Mutations in a nanobody designed against flagellar FliJ protein

The target was the flagellar FliJ protein from Eubacteriales.

Target sequence: MAVFRFRLQKLLDLKQQLEDKIKNELGLAIQAHEQEKEKLALIDAGISRLTEDFRKACSGTIQPGKIKEIKAWLEVQKEARERQLEAVKRSRENVDKIRARLVTAMQEKKVLANLKEKEFEKFRKQEERNERKLTDELVSYRESVKKASEEPGEQ

Starting nanobody (VHH), numbered sequentially along the chain: QVQLVESGGGLVQTGDSLRLSCAASGRTFGIDNMGWFRQAPGKERELVAAIHVETGSTYYADFAKGRFTISRDNAKNMLYLRMSSLKPEDTAVYYCAAITLERRGGGYIQDEYWGQGTQVTVSS

The two are predicted to dock like this:
Amino acid sequence: MAVFRFRLQKLLDLKQQLEDKIKNELGLAIQAHEQEKEKLALIDAGISRLTEDFRKACSGTIQPGKIKEIKAWLEVQKEARERQLEAVKRSRENVDKIRARLVTAMQEKKVLANLKEKEFEKFRKQEERNERKLTDELVSYRESVKKASEEPGEQ
Amino acid sequence: QVQLVESGGGLVQTGDSLRLSCAASGRTFGIDNMGWFRQAPGKERELVAAIHVETGSTYYADFAKGRFTISRDNAKNMLYLRMSSLKPEDTAVYYCAAITLERRGGGYIQDEYWGQGTQVTVSS
Repeated sequence: MAVFRFRLQKLLDLKQQLEDKIKNELGLAIQAHEQEKEKLALIDAGISRLTEDFRKACSGTIQPGKIKEIKAWLEVQKEARERQLEAVKRSRENVDKIRARLVTAMQEKKVLANLKEKEFEKFRKQEERNERKLTDELVSYRESVKKASEEPGEQ
Repeated sequence: QVQLVESGGGLVQTGDSLRLSCAASGRTFGIDNMGWFRQAPGKERELVAAIHVETGSTYYADFAKGRFTISRDNAKNMLYLRMSSLKPEDTAVYYCAAITLERRGGGYIQDEYWGQGTQVTVSS
């Protein structure tokens, strides 16, 4: 009973391990990017609330001190927003970088997987040839025995 | 629902350094921003410095840049203002302030809290 062995199986296993590692890195990077987007959404919510407070302070009985305080908080939030936009951008770029590494790792593994498949098909076809050869030998033997047993003796 | 208590004020000389502290207590989990404001006699309250809690981003008024440093200890819910190279024009009551932002239903609720202030006096 012949057993198929792939000569580069250790390298294929290493490529699979690399792919799996990069998939895990990608998952963590996507989570980090989502967290940065959530922080930006909170900053935007704060700006929206402060902007509404500003409009109210300007439209009713004027409170100049309150208007200045709201503007001060808005400047703080705008500065935070600019920094957070950069954080969102950096985290997105990191996701894209890791995704590109994953594509490369997947392609490199696929080359070895395709080679393994081709070698397995060669092995399978050789096993079929060997089995056909054995079957042909058995049929020939049975026909020889049958012919010998049917010969008339003089007989 | 948030209480802010300042400490560290006092009388100092021109050129001295001083560190103000602000202890936050109560429902502090929603604090979005904290900052220091000051009010001198006859003047409107003005921002000195602020910090956005989640990102750590800081903002300084022009007069504070290079001389004042805001920082926060998240574990202790403490806000600090280190003031150096103090001048007589820095004389004011310094207030700690916080903005909270909490999700409620389909929107957000924003509230503002102030301490009672601490006096800083800088003599010639």

All structures and outcomes described here came from computation, and none was measured in an experiment.

1. The I99->D variant was predicted to leave the binder far less able to bind the target than the starting design, the first incumbent. In CDR3, I99 lay against target W73. Aspartate still touched that ring, but the hydrogen bonds from binder N33 to target Q77 and from binder Q110 to target D53 disappeared, despite gains elsewhere. Burying a charge against a largely nonpolar ring was probably costly.

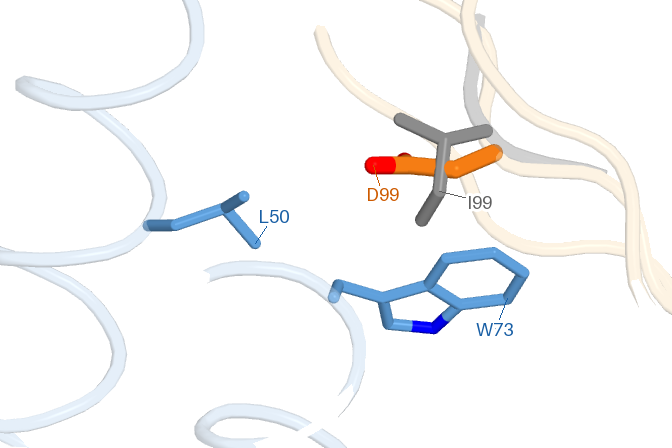
Close-up of I99->D, with the old side chain in gray, the new one in orange and target L50 and W73 in blue. Throughout, dashed lines are the polar contacts of just the one model drawn; the description keeps to bonds found in a majority of the models.

2. The computed consequence of I99->F was weakened binding. Phenylalanine kept the contact with target W73 and also reached L50, but binder Q110 lost its own contact with L50, and binder N33 its hydrogen bond to target Q77. The larger ring may have crowded its neighbours, so nonpolar character alone did not seem sufficient here.

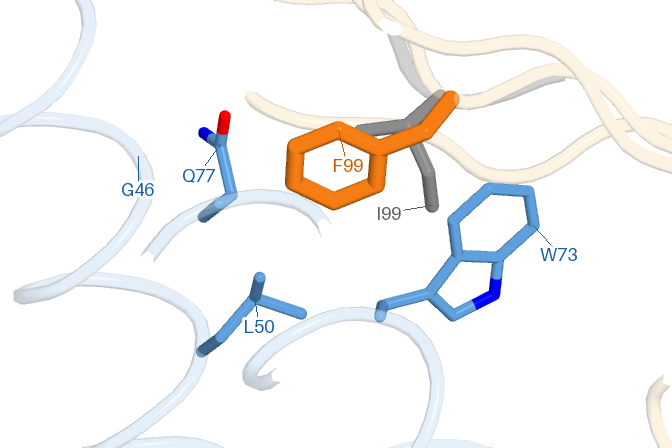
I99->F with target G46, L50, W73 and Q77.

3. In the model, the M34->Y variant seemed to bind about as strongly as the incumbent. Both side chains at this CDR1 position only grazed target W73, so the aromatic ring added little to the interface. The starting design was retained.

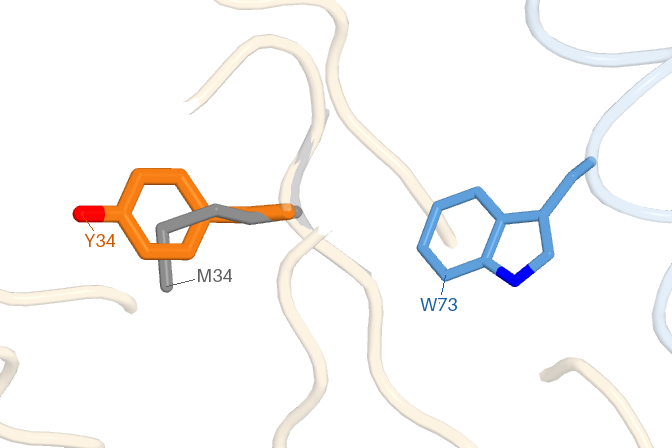
M34->Y with target W73.

4. Introduced into the binder, S57->K gave a predicted affinity that was severely compromised. The small CDR2 serine had fitted against target A80 and R83. Lysine left A80 and touched target E79, but it also brought its positive charge close to R83. Repulsion, perhaps with the added bulk, was a likely cause of the loss.

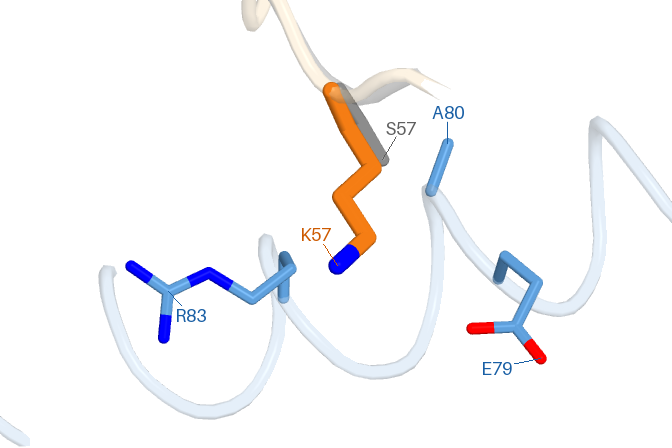
S57->K with target E79, A80 and R83.

5. The Q110->Y variant was expected to leave the binder about as able to bind as the incumbent. In CDR3, tyrosine rested against target R49 and L50 as glutamine had, but lacked its hydrogen bond to target D53. Changes elsewhere, including a salt bridge from binder R103 to target E38, may have compensated. The mutation was not kept.

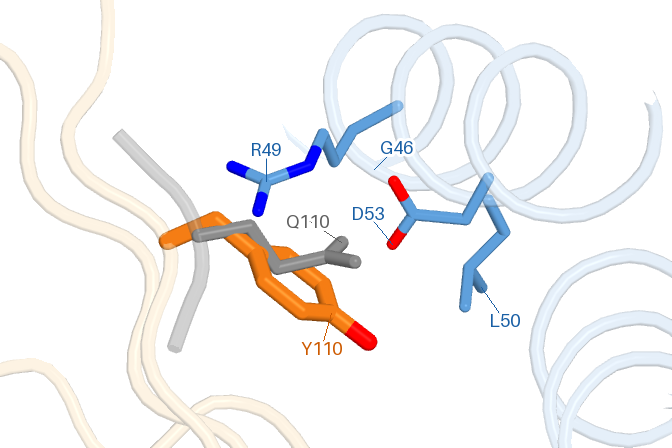
Q110->Y with target G46, R49, L50 and D53.

6. The modelled consequence of E112->V was preserved binding. This CDR3 glutamate had formed a salt bridge with target K66 and a hydrogen bond to W73, while sitting near the like charge of target E69. Valine gave up all of these and scarcely reached W73. The lost attraction and relieved repulsion may have cancelled, and the incumbent stayed.

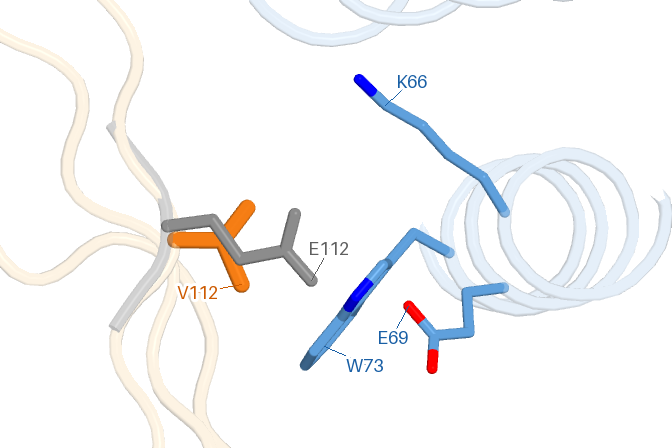
E112->V with target K66, E69 and W73.

7. The E112->Y variant appeared, by prediction, to bind more strongly than the incumbent. Tyrosine also gave up the glutamate's charge interactions, but it lay against target L50, D53 and W73 and formed a hydrogen bond to D53. Since removing the charge with valine had been neutral, the gain probably came from the ring's reach and its polar tip. This variant became the incumbent.

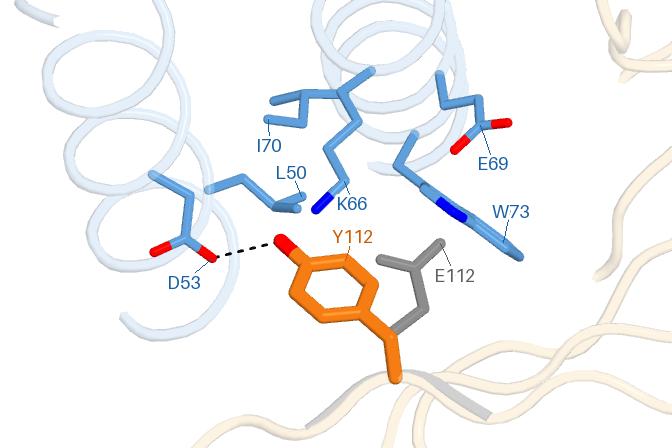
E112->Y with target L50, D53, K66, E69, I70 and W73.

8. Introduced together, Y59->R + L101->Y gave a compromised predicted affinity. In CDR2, arginine kept the tyrosine's contacts with target E75 and V76 and added a salt bridge to E79. In CDR3, leucine had covered target A45 and G46, whereas Y101 touched only G46. The new salt bridge was apparently not enough, although the loss could not be assigned to either mutation alone.

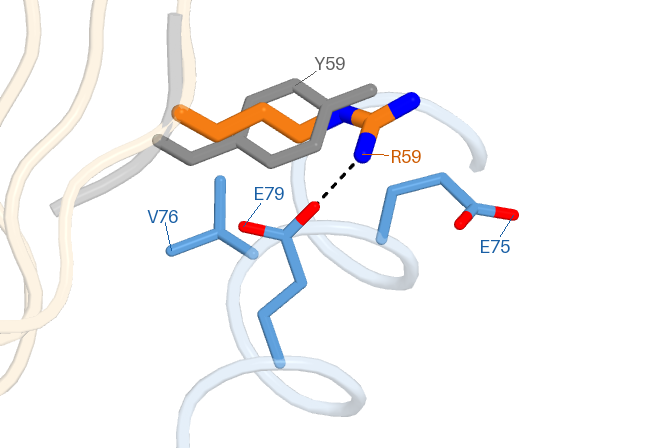
Y59->R with target E75, V76 and E79.

9. The N33->L + Q110->G variant was predicted to leave the binder better able to bind the target. In CDR1, leucine stayed against target W73 and replaced the asparagine's hydrogen bond to Q77 with close packing. Glycine shed the glutamine's contacts with target R49, L50 and D53, but the backbones of binder G110 and T100 now formed hydrogen bonds to R49, which binder L101 also touched. A more nonpolar neighbour for W73, more room for R49, or both could have explained the gain. Both mutations were carried forward with Y112 in the new incumbent.

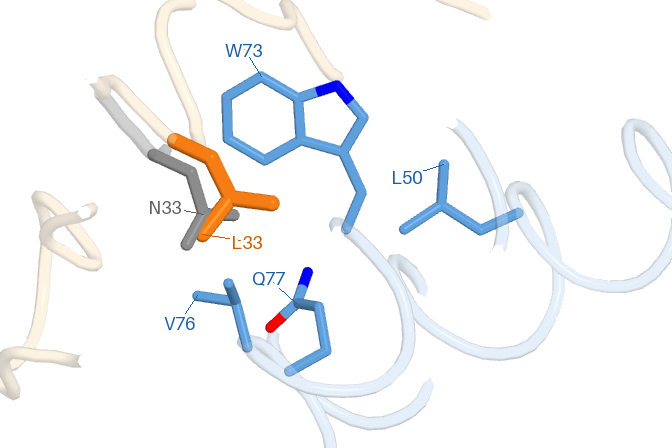
N33->L with target L50, W73, V76 and Q77.

10. For E54->A, the computed consequence was preserved binding. In the incumbent, this CDR2 glutamate leaned on target K39 without the salt bridge seen in the starting design. Alanine only brushed target K39 and L42, which suggested that the contact contributed little. E54 was retained.

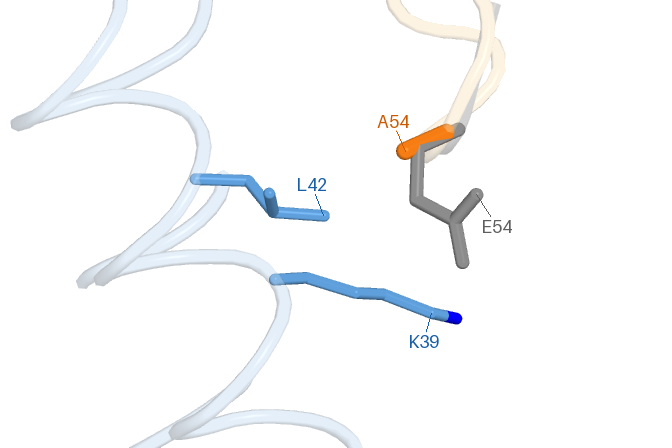
E54->A with target K39 and L42.

11. The I99->V variant seemed in the model to bind about as strongly as the incumbent. Valine maintained the contact with target W73. Taken with the aspartate and phenylalanine results, this suggested that the site suited a modestly sized, branched aliphatic residue. Isoleucine stayed.

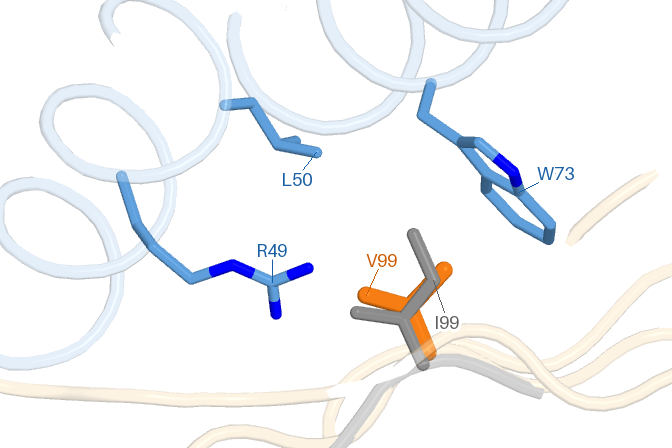
I99->V with target R49, L50 and W73.

12. Placed in the incumbent, L33->R + Y59->L lowered the predicted affinity. Arginine kept the contacts with target W73 and Q77, reached V76 and formed a hydrogen bond to Q77. L59 still touched target E75 and V76 but no longer E79. The backbone hydrogen bonds from binder T58 to target R83 and from binder T100 to target R49 were also lost, although binder E54 regained its salt bridge. Either a charge beside W73 or the missing tyrosine ring could have been responsible.

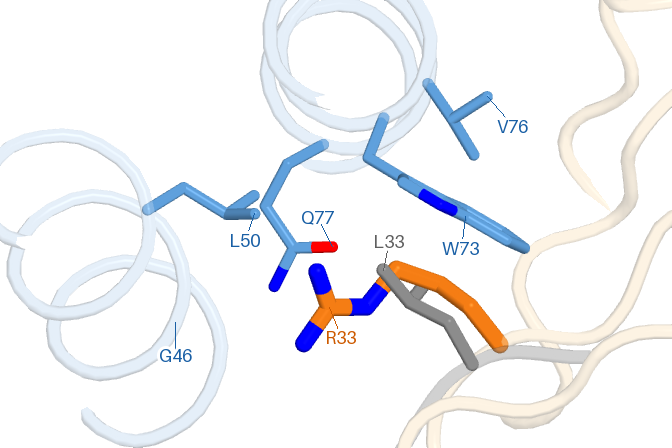
L33->R with target G46, L50, W73, V76 and Q77.

13. The L33->I + Y108->I variant was expected to leave the binder less able to bind the target. I33 added target V76 to the leucine's contacts with W73 and Q77, and I108 in CDR3 touched target A45 as tyrosine had. Binder L101 lost target R49, while binder T55 gained target Q84. These small shifts did not clearly explain the result.

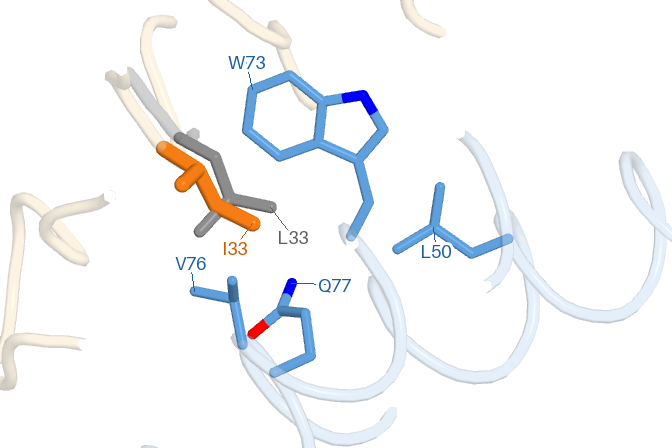
L33->I with target L50, W73, V76 and Q77.

14. The predicted consequence of A97->I was greatly weakened binding. At the base of CDR3, both residues touched target W73. With isoleucine, however, binder S57 and T58 lost their hydrogen bonds to target R83, and binder T55 left target K39. Extra bulk against the tryptophan may have shifted the binder enough to loosen CDR2.

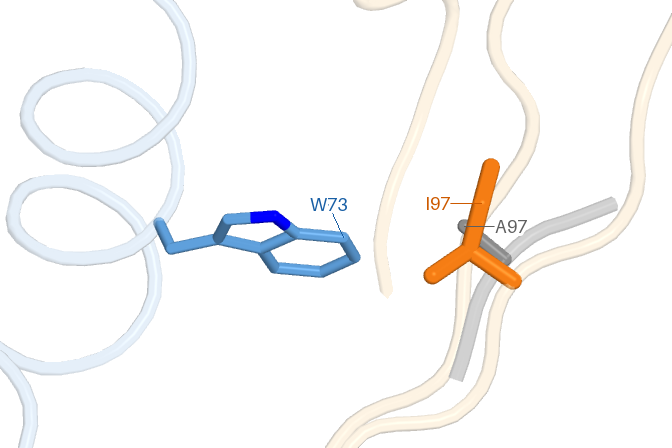
A97->I with target W73.

15. As modelled, the Y59->K + D111->E variant appeared to bind less strongly than the incumbent. Lysine retained target E75 and V76 but lost E79, despite their opposite charges. The contacts of binder T55 with target K39 and of binder T58 with target R83 also disappeared. Either acid at CDR3 position 111 hardly met target R49, so the contacts pointed toward the loss of Y59, though no variant isolated it.

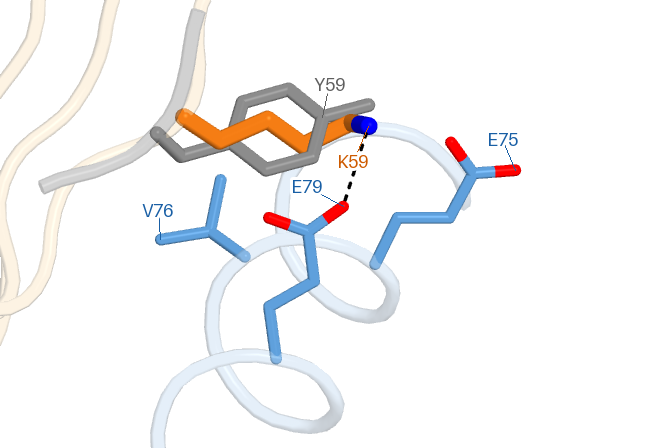
Y59->K with target E75, V76 and E79.

16. Introduced into the binder, D32->E gave a computed affinity that was conserved. The longer CDR1 acid kept the hydrogen bond to target Q77, and binder I99 picked up a contact with target L50. Either side-chain length seemed acceptable, and D32 remained.

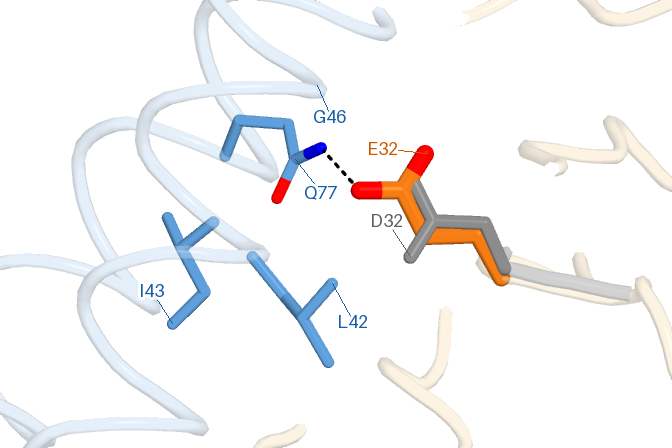
D32->E with target L42, I43, G46 and Q77.

17. The E54->V variant was predicted to leave the binder about as able to bind as before. Valine touched target L42 as well as the glutamate's partner, K39. As with alanine, the result suggested a tolerant position, and the incumbent was unchanged.

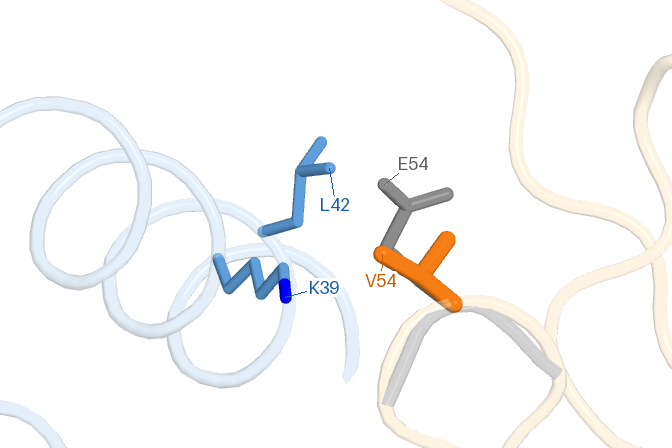
E54->V with target K39 and L42.

18. The modelled consequence of T100->Q was weakened binding. The backbone of this CDR3 threonine had formed a hydrogen bond to target R49, whereas glutamine made no lasting contact with the target. The branched threonine may have helped hold the loop in a shape that offered its backbone to R49. The mutation was discarded.

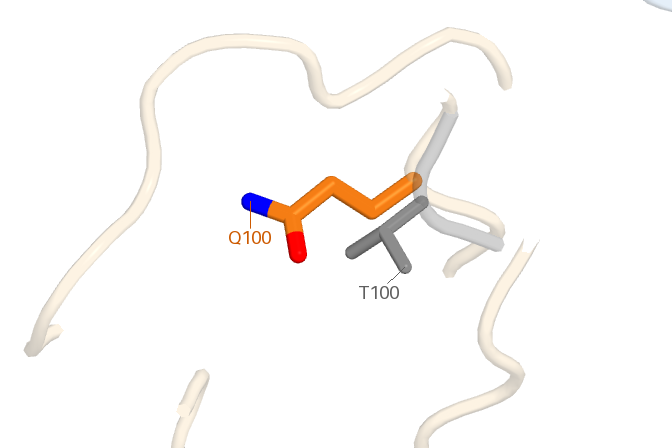
T100->Q, with no target residue near enough to be drawn.

The best design overall carried N33->L + Q110->G + E112->Y. It was predicted to bind better than the starting nanobody, and its interface was modelled with confidence.

Final sequence: QVQLVESGGGLVQTGDSLRLSCAASGRTFGIDLMGWFRQAPGKERELVAAIHVETGSTYYADFAKGRFTISRDNAKNMLYLRMSSLKPEDTAVYYCAAITLERRGGGYIGDYYWGQGTQVTVSS

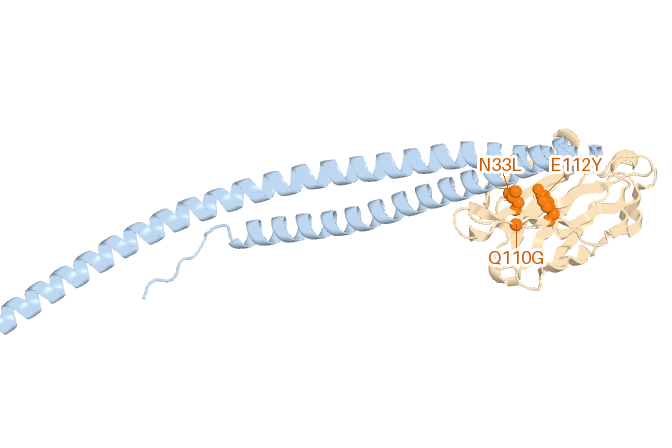
The whole final complex, with the target in pale blue, the binder in pale orange and the side chains that differ from the start as orange spheres.

The predictions favored a close, largely nonpolar fit around W73 on the target's helical surface, supplied by binder L33, F37, A97, I99 and Y112. Size mattered there: alanine was strongly preferred to isoleucine at 97, and isoleucine or valine suited 99. The clearest individual gain came from tyrosine at 112, which spanned target L50 and W73 and formed a hydrogen bond to D53. Leucine at 33 and glycine at 110 were favored as a pair, with the backbones of G110 and the retained T100 engaging target R49.

Farther along the interface, the predictions favored keeping a small polar serine at binder position 57 beside target R83. They probably also favored tyrosine at 59 across target E75, V76 and E79, although its replacements were only tested alongside other mutations. Binder position 32 accepted either acid as a partner for target Q77, and positions 34 and 54 tolerated the changes tried. The changes to avoid in the binder were a charge or a large ring at 99, added bulk at 97, a long positive side chain at 57, and substitutions at 100 that disturbed its backbone hydrogen bond.